The starting design was an antibody Fv set against an RloB domain-containing protein from the Bacteroidota/Chlorobiota group. Its heavy chain rested mainly on one target helix and its light chain on another, and both reached an adjoining loop. The structures and binding effects described here came from prediction, and none was measured.

Target: MKPIFFVFCEGKTEEAYSNFLKQKYGIPIKIKTKIIGQEISGKIIANHKREIQKGNYSKDDKVFLMYDIDSAEILSRLQNIPEAIILASNPCVELWFLLHYRDQNAHITSSQCTRELKGVNPQYEKGALNRTLEAALNSGQTDAAERAKNKAEYSNPSSTVYKLIDELEKVKK

Starting design: VH: QVQLVQSGAEVRKPGASVKVSCKASGDTFRTKGYSWVRQAPGQGLEWMGGIVPVVGIANYAQAFQGRVTITANESTSTAYMELSSLRSEDTAIYYCARGEKVPTLLIYWGAGTLVTVSS VL: DIQMTQSPSTLSASIGDRVTITCRASEGIESFLAWYQQKPGKAPKLLIYKASTLQSGAPSRFSGSGSGTDFTLTISSLQPDDFATYYCQQGLDLPATFGGGTKLEIK

The predicted pose of the binder on its target:
């Protein structure tokens, strides 16, 4: 039986991406959105897992925290949550999408990330994955992970979202 | 092999401050969780706060908010705890402890630093 | 804060006894509970984490059980080296909180 991946996130963009991965890998991903980075905690996670599973836990189940880290306080909160895999993008998740198209090593703002992403995908809108973006997320996944792994963790720019891919690859066989 | 070496015992008067150091060796410093736990004579363990050096911002227990400052210096692999406005009730052994990623699981412990507050 | 209530506060036992120490959390903490052993004049030492996983180097006579709010540390056959104070600690949420301790003494 495959483990359940619990993904906690704040917005619709992260939710859409998590659903894309769920379809791609065929693994049970349970997504909980609308929990802002300033409020996420071990207690919130425990309560939501309890509601969903009703005692049907597996020791192989995993918790992922997919958040933009635009301040050290958010990263600090994420770091204090036990046994959670941090999927942090600095400045934002659009950087992770941009890494599927090209590398980025210079400092970049959230608005610049969105602008650069719209430059290579003019139909991009927050909260949704259009068909051409999904194609790029498929074809560029290996390159994006390599680019992300070569960045200093949590610095601008960086993304650890590749860690979700790593865990999905371990269980898909 | 992981070691946490703490600074020596301190004596202070009420109202002063004390700063205790904890030098880490034998493993990566910047990504581990470092916590400070105190134990007054004959009493139990009390978590004061913790830091992950790469983050640079500490978290504090409510009882110590405003009086304790926890910092880390990556270049020297040293964590610090400074307690201000000392009272006689602050007489205790102050431990540093390290986890892996999660600062709330305390795998490695320093030997402790006795801080005595007396007039 | 999540409060940890440990019982008993003091326990007298003989070498060879089976000893049970309990810990209760004020809120559900899943299995994010650790047990520490502390001897006089020494720093605490991690014994068990994630409620039931024995730390490397800890004697196999120690075991932990429980989840949610109720947890137990068991020593299957008490040895002279086991006379110490034991603390539980929740690691689910900040601030990390300890139980009040259980002092295990020779009868």
């Amino acid at each position: 039986m495959k483990p359940i991946f619990f993904v906690f996130c704040e917005g619709k963009t992260e939710e859409a991406y998590s659903n894309f991965l769920k379809q791609k890998y065929g693994i049970p991903i349970k997504i909980k959105t609308k929990i802002i980075g300033q409020e996420i905690s071990g207690k919130i996670i425990a309560n939501h897992k309890r509601e969903i599973q009703k005692g049907n836990y597996s020791k192989d189940d995993k918790v992922f925290l997919m958040y933009d880290i635009d301040s050290a306080e958010i990263l600090s909160r994420l770091q204090n949550i036990p046994e959670a895999i941090i999927l942090a993008s600095n400045p934002c998740v659009e950087l992770w999408f941009l890494l599927h198209y090209r590398d980025q090593n210079a400092h970049i703002t959230s608005s610049q990330c969105t602008r650069e992403l719209k430059g290579v995908n003019p139909q991009y809108e927050k909260g949704a994955l259009n068909r051409t973006l999904e194609a790029a997320l498929n074809s560029g996944q290996t390159d994006a992970a390599e680019r992300a792994k070569n960045k200093a963790e949590y610095s601008n720019p960086s993304s650890t979202v590749y860690k979700l891919i790593d865990e999905l690859e371990k269980v898909k066989k | 092999q992981v070691q946490l070496v703490q600074s020596g015992a301190e004596v202070r008067k009420p109202g002063a401050s004390v700063k205790v150091s904890c030098k880490a060796s034998g493993d990566t410093f910047r990504t581990k969780g470092y916590s400070w736990v105190r134990q007054a004579p004959g009493q139990g363990l009390e978590w004061m706060g913790g830091i992950v050096p790469v983050v640079g911002i500490a978290n504090y227990a409510q009882a110590f908010q405003g009086r304790v400052t926890i910092t880390a210096n990556e270049s020297t692999s040293t964590a610090y705890m400074e307690l201000s406005s000392l009272r006689s009730e602050d007489t205790a052994i102050y431990y540093c402890a390290r986890g892996e990623k999660v600062p709330t699981l305390l795998i490695y412990w320093g030997a402790g630093t006795l801080v005595t507050v007396s007039s | 804060d999540i409060q940890m209530t440990q019982s008993p506060s003091t326990l007298s036992a003989s070498i060879g006894d089976r000893v049970t120490i309990t810990c209760r959390a004020s809120e559900g903490i899943e299995s994010f509970l650790a047990w520490y052993q502390q001897k006089p004049g020494k720093a605490p030492k991690l014994l068990i984490y994630k409620a039931s996983t024995l730390q490397s180097g800890a004697p196999s006579r120690f075991s932990g059980s429980g989840s949610g709010t109720d947890f137990t540390l068991t020593i299957s056959s008490l040895q002279p080296d086991d006379f110490a104070t034991y603390y539980c600690q929740q690691g689910l949420d900040l601030p990390a909180t300890f139980g009040g301790g259980t002092k295990l003494e020779i009868k």

Binder residues carry H: or L: for the heavy or light chain, target residues have no prefix, and numbering is sequential along each chain. Each candidate was compared with the reference, the best design up to that point.

## Candidate 1: L:E30

The first substitution was E to D at position L:30, where the glutamate lay against A46 and formed a salt bridge with K49. With it in place, predicted binding was much weaker than for the reference. No reliable pose emerged. Aspartate keeps the charge but is one carbon shorter, so reach probably mattered.

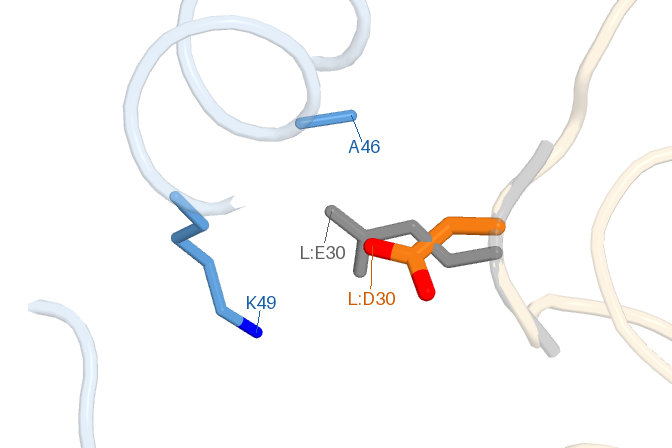
E to D at L:30 beside A46 and K49, with the old side chain gray, the new one orange and target residues blue. Each close-up shows one of several predicted models, with close polar atoms joined by dashes; some don't hold up in repeat predictions, and the text doesn't count them.

## Candidate 2: L:L92

Next came L to N at position L:92, whose leucine rested on G42 and A46. For this variant, we expected binding far weaker than the reference's. Its placement was uncertain, but a polar amide is plausibly a poor partner for these small, nonpolar helix residues.

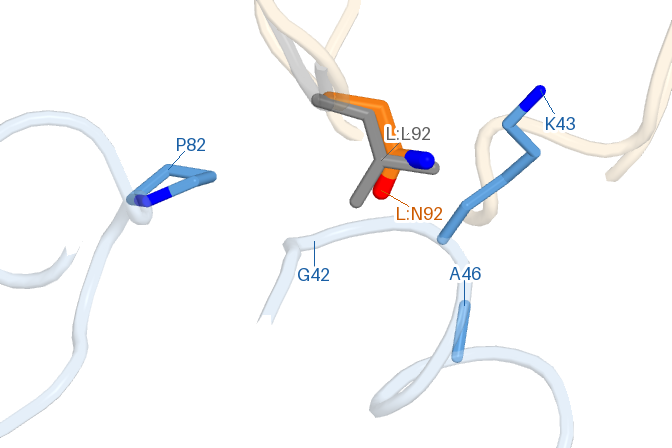
L to N at L:92, laid onto the earlier design's pose, with G42, K43, A46 and P82.

## Candidate 3: H:V102

This candidate carried V to N at position H:102, where valine leaned on P82. With the reference as the baseline, the substitution raised predicted affinity, and it was carried forward. The asparagine only grazed Q79 through E83, so its contacts did not explain the gain. A small, neutral residue may have suited this largely polar stretch.

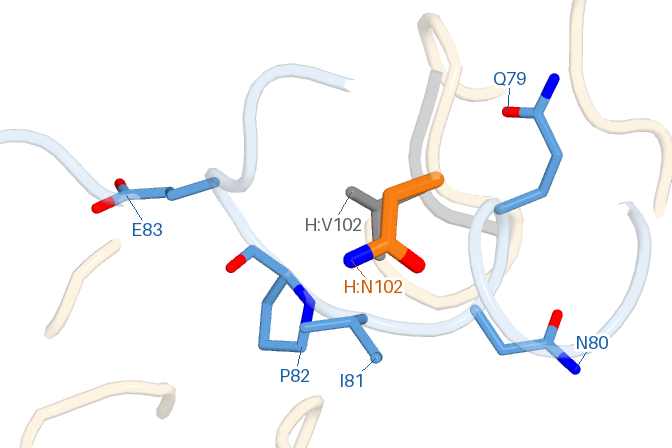
V to N at H:102, with Q79 through E83.

## Candidate 4: H:K101

K to G at position H:101 replaced a lysine that just brushed Q79. Following this substitution, the binder was predicted to bind much more weakly. Glycine brushed Q79 too, leaving no clear explanation, though its flexibility may have unsettled CDR-H3.

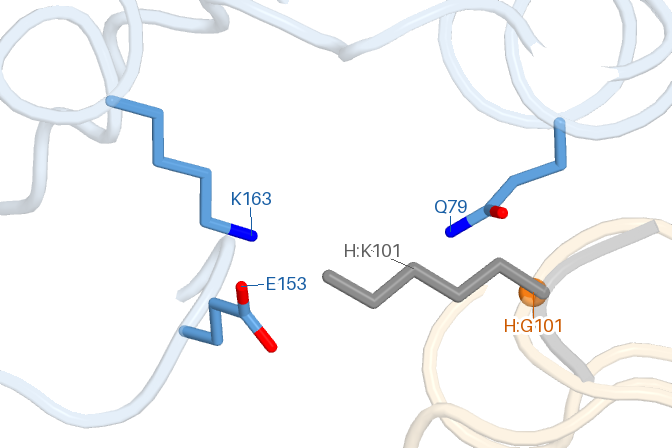
K to G at H:101, with Q79, E153 and K163.

## Candidate 5: L:L92

L to Y at position L:92 replaced a leucine now nestled against G42, K43 and A46. The tyrosine variant was dropped, with far worse predicted binding. It had no dependable pose, and the ring was perhaps too bulky to lie so close to the helix.

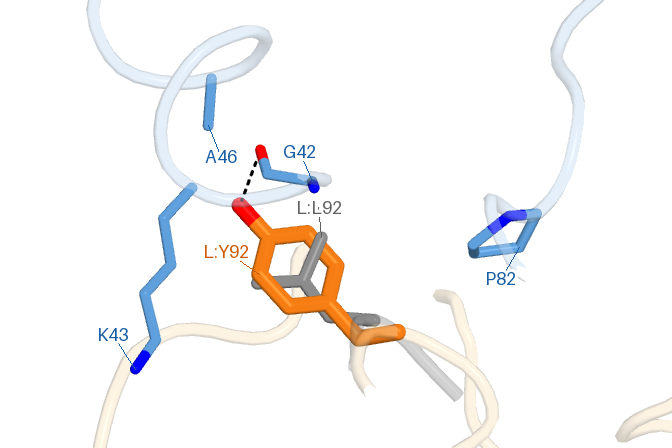
L to Y at L:92, with G42, K43, A46 and P82.

## Candidate 6: L:F32 and L:L94

F to I at position L:32 came with L to R at position L:94. The phenylalanine had covered P82 and E83, and the leucine had touched N80. With both in place, modelled binding was much weaker than for the reference, and the pose was unresolved. Aromatic rings pack well on proline, so losing one may have hurt, but the added charge could equally have been responsible.

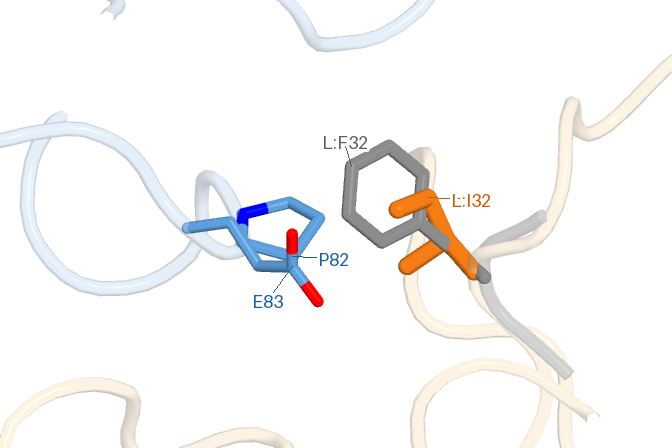
F to I at L:32, with P82 and E83.

## Candidate 7: H:N102

N to K at position H:102 changed the asparagine that skimmed Q79 through E83. For the lysine variant, we expected binding well below the reference's. No trustworthy pose was found. Despite the acidic E83 nearby, a long, charged side chain apparently did not fit.

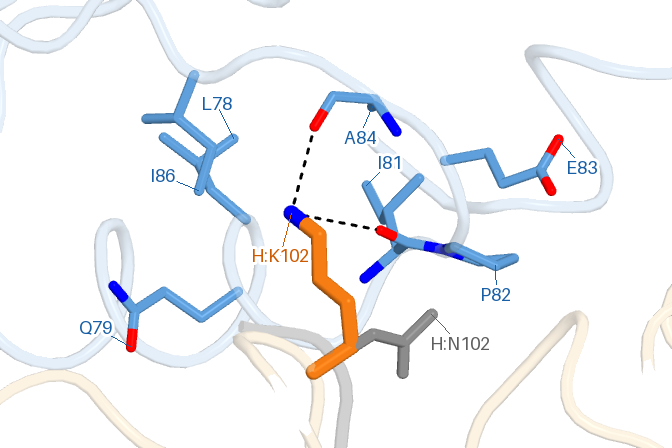
N to K at H:102, with L78, Q79, I81, P82, E83, A84 and I86.

## Candidate 8: H:V52 and H:N59

This candidate combined V to L at position H:52, which pressed on Q79, with N to Y at position H:59, which hydrogen-bonded to S76. Against the reference, the pair sharply lowered predicted affinity. Leucine still met Q79, but tyrosine lost the S76 bond and only grazed N80. H:I57 also left S76, and bonds from H:R30 to E153 and from L:D93 to G42 disappeared. Disruption around S76 was a plausible cause, though neither substitution was tested alone.

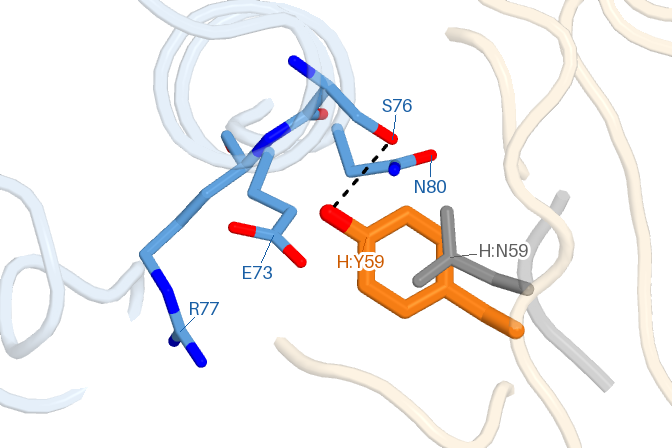
N to Y at H:59, with E73, S76, R77 and N80.

## Candidate 9: H:P103 and L:S52

P to V at position H:103 was paired with S to D at position L:52. The proline sat against N80, while the serine had no lasting target contact. Following these substitutions, the binder was predicted to bind more strongly, and both entered the reference.

The backbone of H:V103 now hydrogen-bonded to N80, and that of H:K101 to Q79. H:N102 settled against N80, although H:R30 lost its E153 bond and H:V55 left A72. Unlike proline, valine has a backbone NH to donate, which may have helped. L:D52 made no lasting contact, but its share could not be separated.

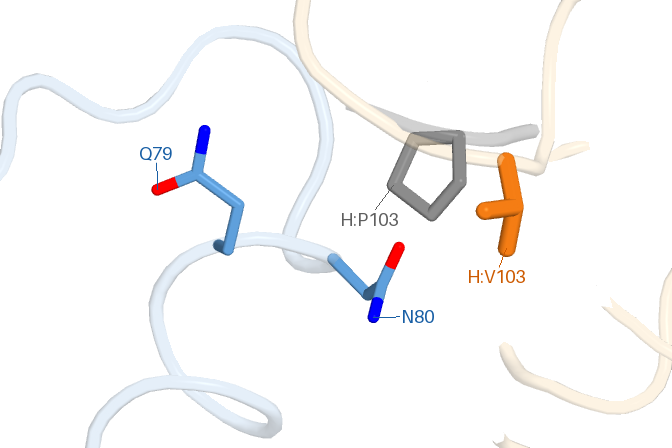
P to V at H:103, with Q79 and N80.

## Candidate 10: H:V55 and L:E30

V to T at position H:55, which lay on L75 and S76, accompanied E to S at position L:30, the partner of A46 and K49. This variant was set aside, as its predicted binding was far worse. Threonine kept valine's contacts, but serine lost the salt bridge and scarcely reached A46. H:N59 and H:V103 also lost their hydrogen bonds. As in candidate 1, shortening L:30 was a likely cause, though threonine's polarity may have contributed.

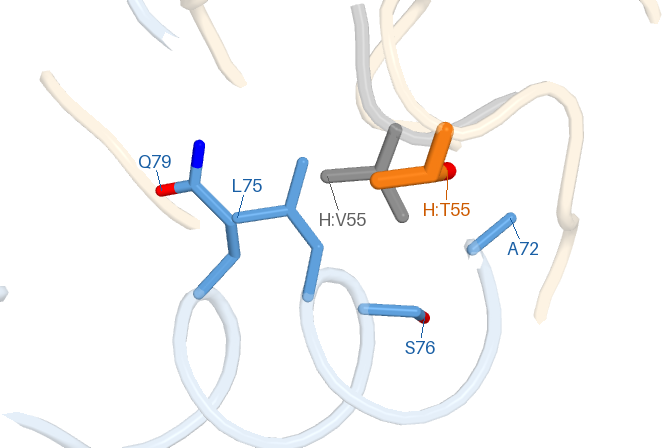
V to T at H:55, with A72, L75, S76 and Q79.

## Candidate 11: L:K50 and L:D93

K to R at position L:50 came with D to L at position L:93. The lysine formed a salt bridge with E83, and the aspartate lay against K43 and hydrogen-bonded to the backbone of G42 and K43. With both substitutions in place, computed binding was much weaker than for the reference. Arginine preserved the bridge, whereas leucine made no steady contact, and CDR-H3 lost bonds to Q79 and N80. A leucine side chain cannot accept hydrogen bonds, making it the likelier, though unproven, cause.

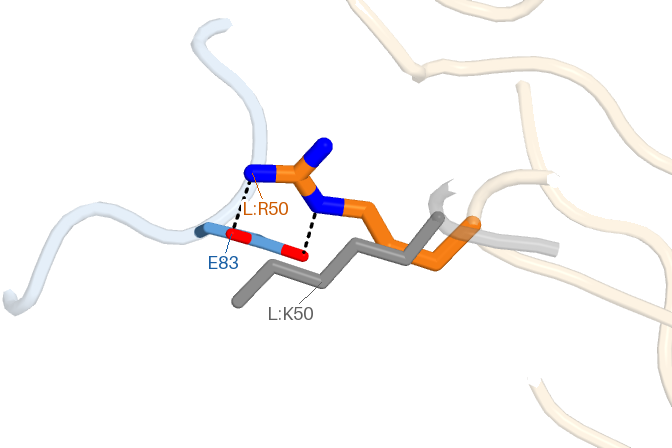
K to R at L:50, with E83.

## Candidate 12: H:V52

V to I at position H:52 added one carbon to a side chain touching Q79. For this variant, we expected binding on par with the reference's, and valine stayed. Isoleucine kept the contact, although H:K101 lost its backbone bond to Q79. The site seemed to tolerate the extra carbon without rewarding it.

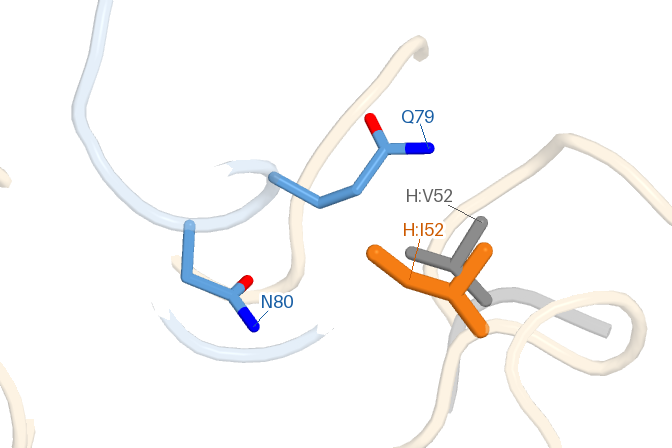
V to I at H:52, with Q79 and N80.

## Candidate 13: L:L92

L to G at position L:92 removed the side chain lying across G42, K43 and A46. Relative to the reference, this greatly lowered predicted affinity. Glycine only brushed P82, and heavy-chain contacts near E153 and Y154 replaced others at S76, Q79 and N80. Together with the asparagine and tyrosine results, this suggested that both leucine's size and its nonpolar character mattered.

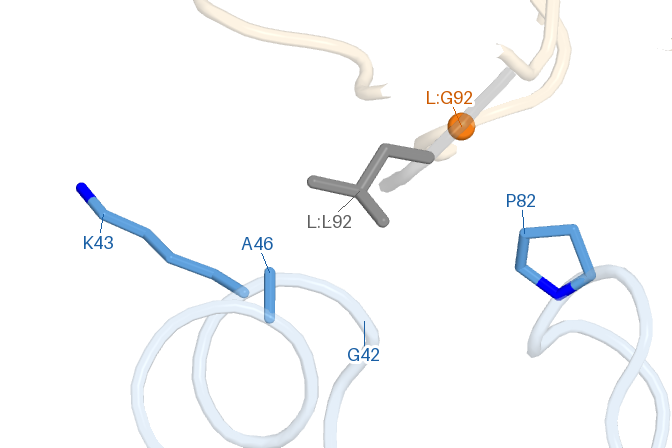
L to G at L:92, with G42, K43, A46 and P82.

## Candidate 14: H:N102 and L:S31

N to G at position H:102, which rested on N80, was combined with S to W at position L:31, which had no persistent contact. Following these substitutions, the binder was predicted to bind more strongly, and both were kept.

Glycine made only glancing contact with Q79 and N80, while tryptophan spread over Y57, S58 and K59. L:D52 now formed a salt bridge with K59, and the H:K101 side chain bonded to the backbone of L78, Q79 and I81, although L:L92 left A46. The large ring probably widened the interface and glycine may have let CDR-H3 settle, but neither effect was isolated.

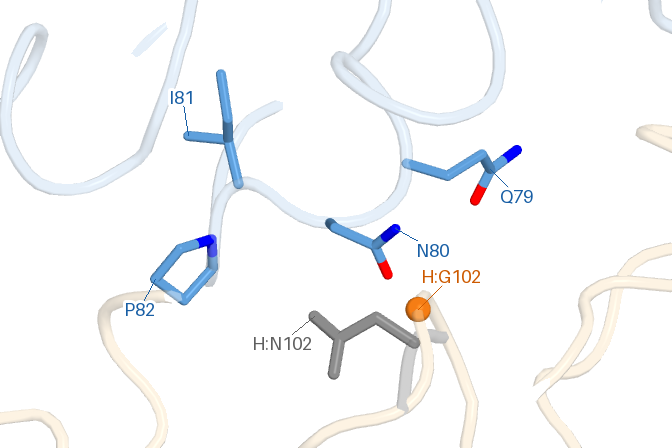
N to G at H:102, with Q79, N80, I81 and P82.

## The resulting design

Candidate 14 was the best overall, with a confidently modelled interface and far stronger predicted binding than the starting design. It retained H:G102, H:V103, L:W31 and L:D52.

Final design: VH: QVQLVQSGAEVRKPGASVKVSCKASGDTFRTKGYSWVRQAPGQGLEWMGGIVPVVGIANYAQAFQGRVTITANESTSTAYMELSSLRSEDTAIYYCARGEKGVTLLIYWGAGTLVTVSS VL: DIQMTQSPSTLSASIGDRVTITCRASEGIEWFLAWYQQKPGKAPKLLIYKADTLQSGAPSRFSGSGSGTDFTLTISSLQPDDFATYYCQQGLDLPATFGGGTKLEIK

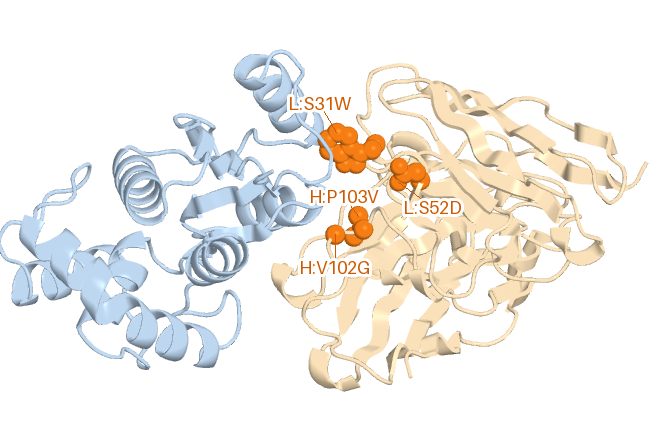
The final complex, with the target pale blue, the binder pale orange and side chains that differ from the start as orange spheres.

On the helix spanning G42 to K49, the predictions favored a medium-sized aliphatic residue at L:92 and a full-length glutamate at L:30. Around the other helix and its adjoining loop, they favored valine or isoleucine at H:52, lysine at H:101 and a small, neutral residue at H:102.

Paired substitutions gave more tentative support to aspartate at L:93, aromatic rings at L:31 and L:32, asparagine at H:59 and a free backbone NH at H:103. The changes to avoid, according to the predictions, were shortening L:30, making L:92 polar, bulky or tiny, putting glycine at H:101 and putting lysine at H:102.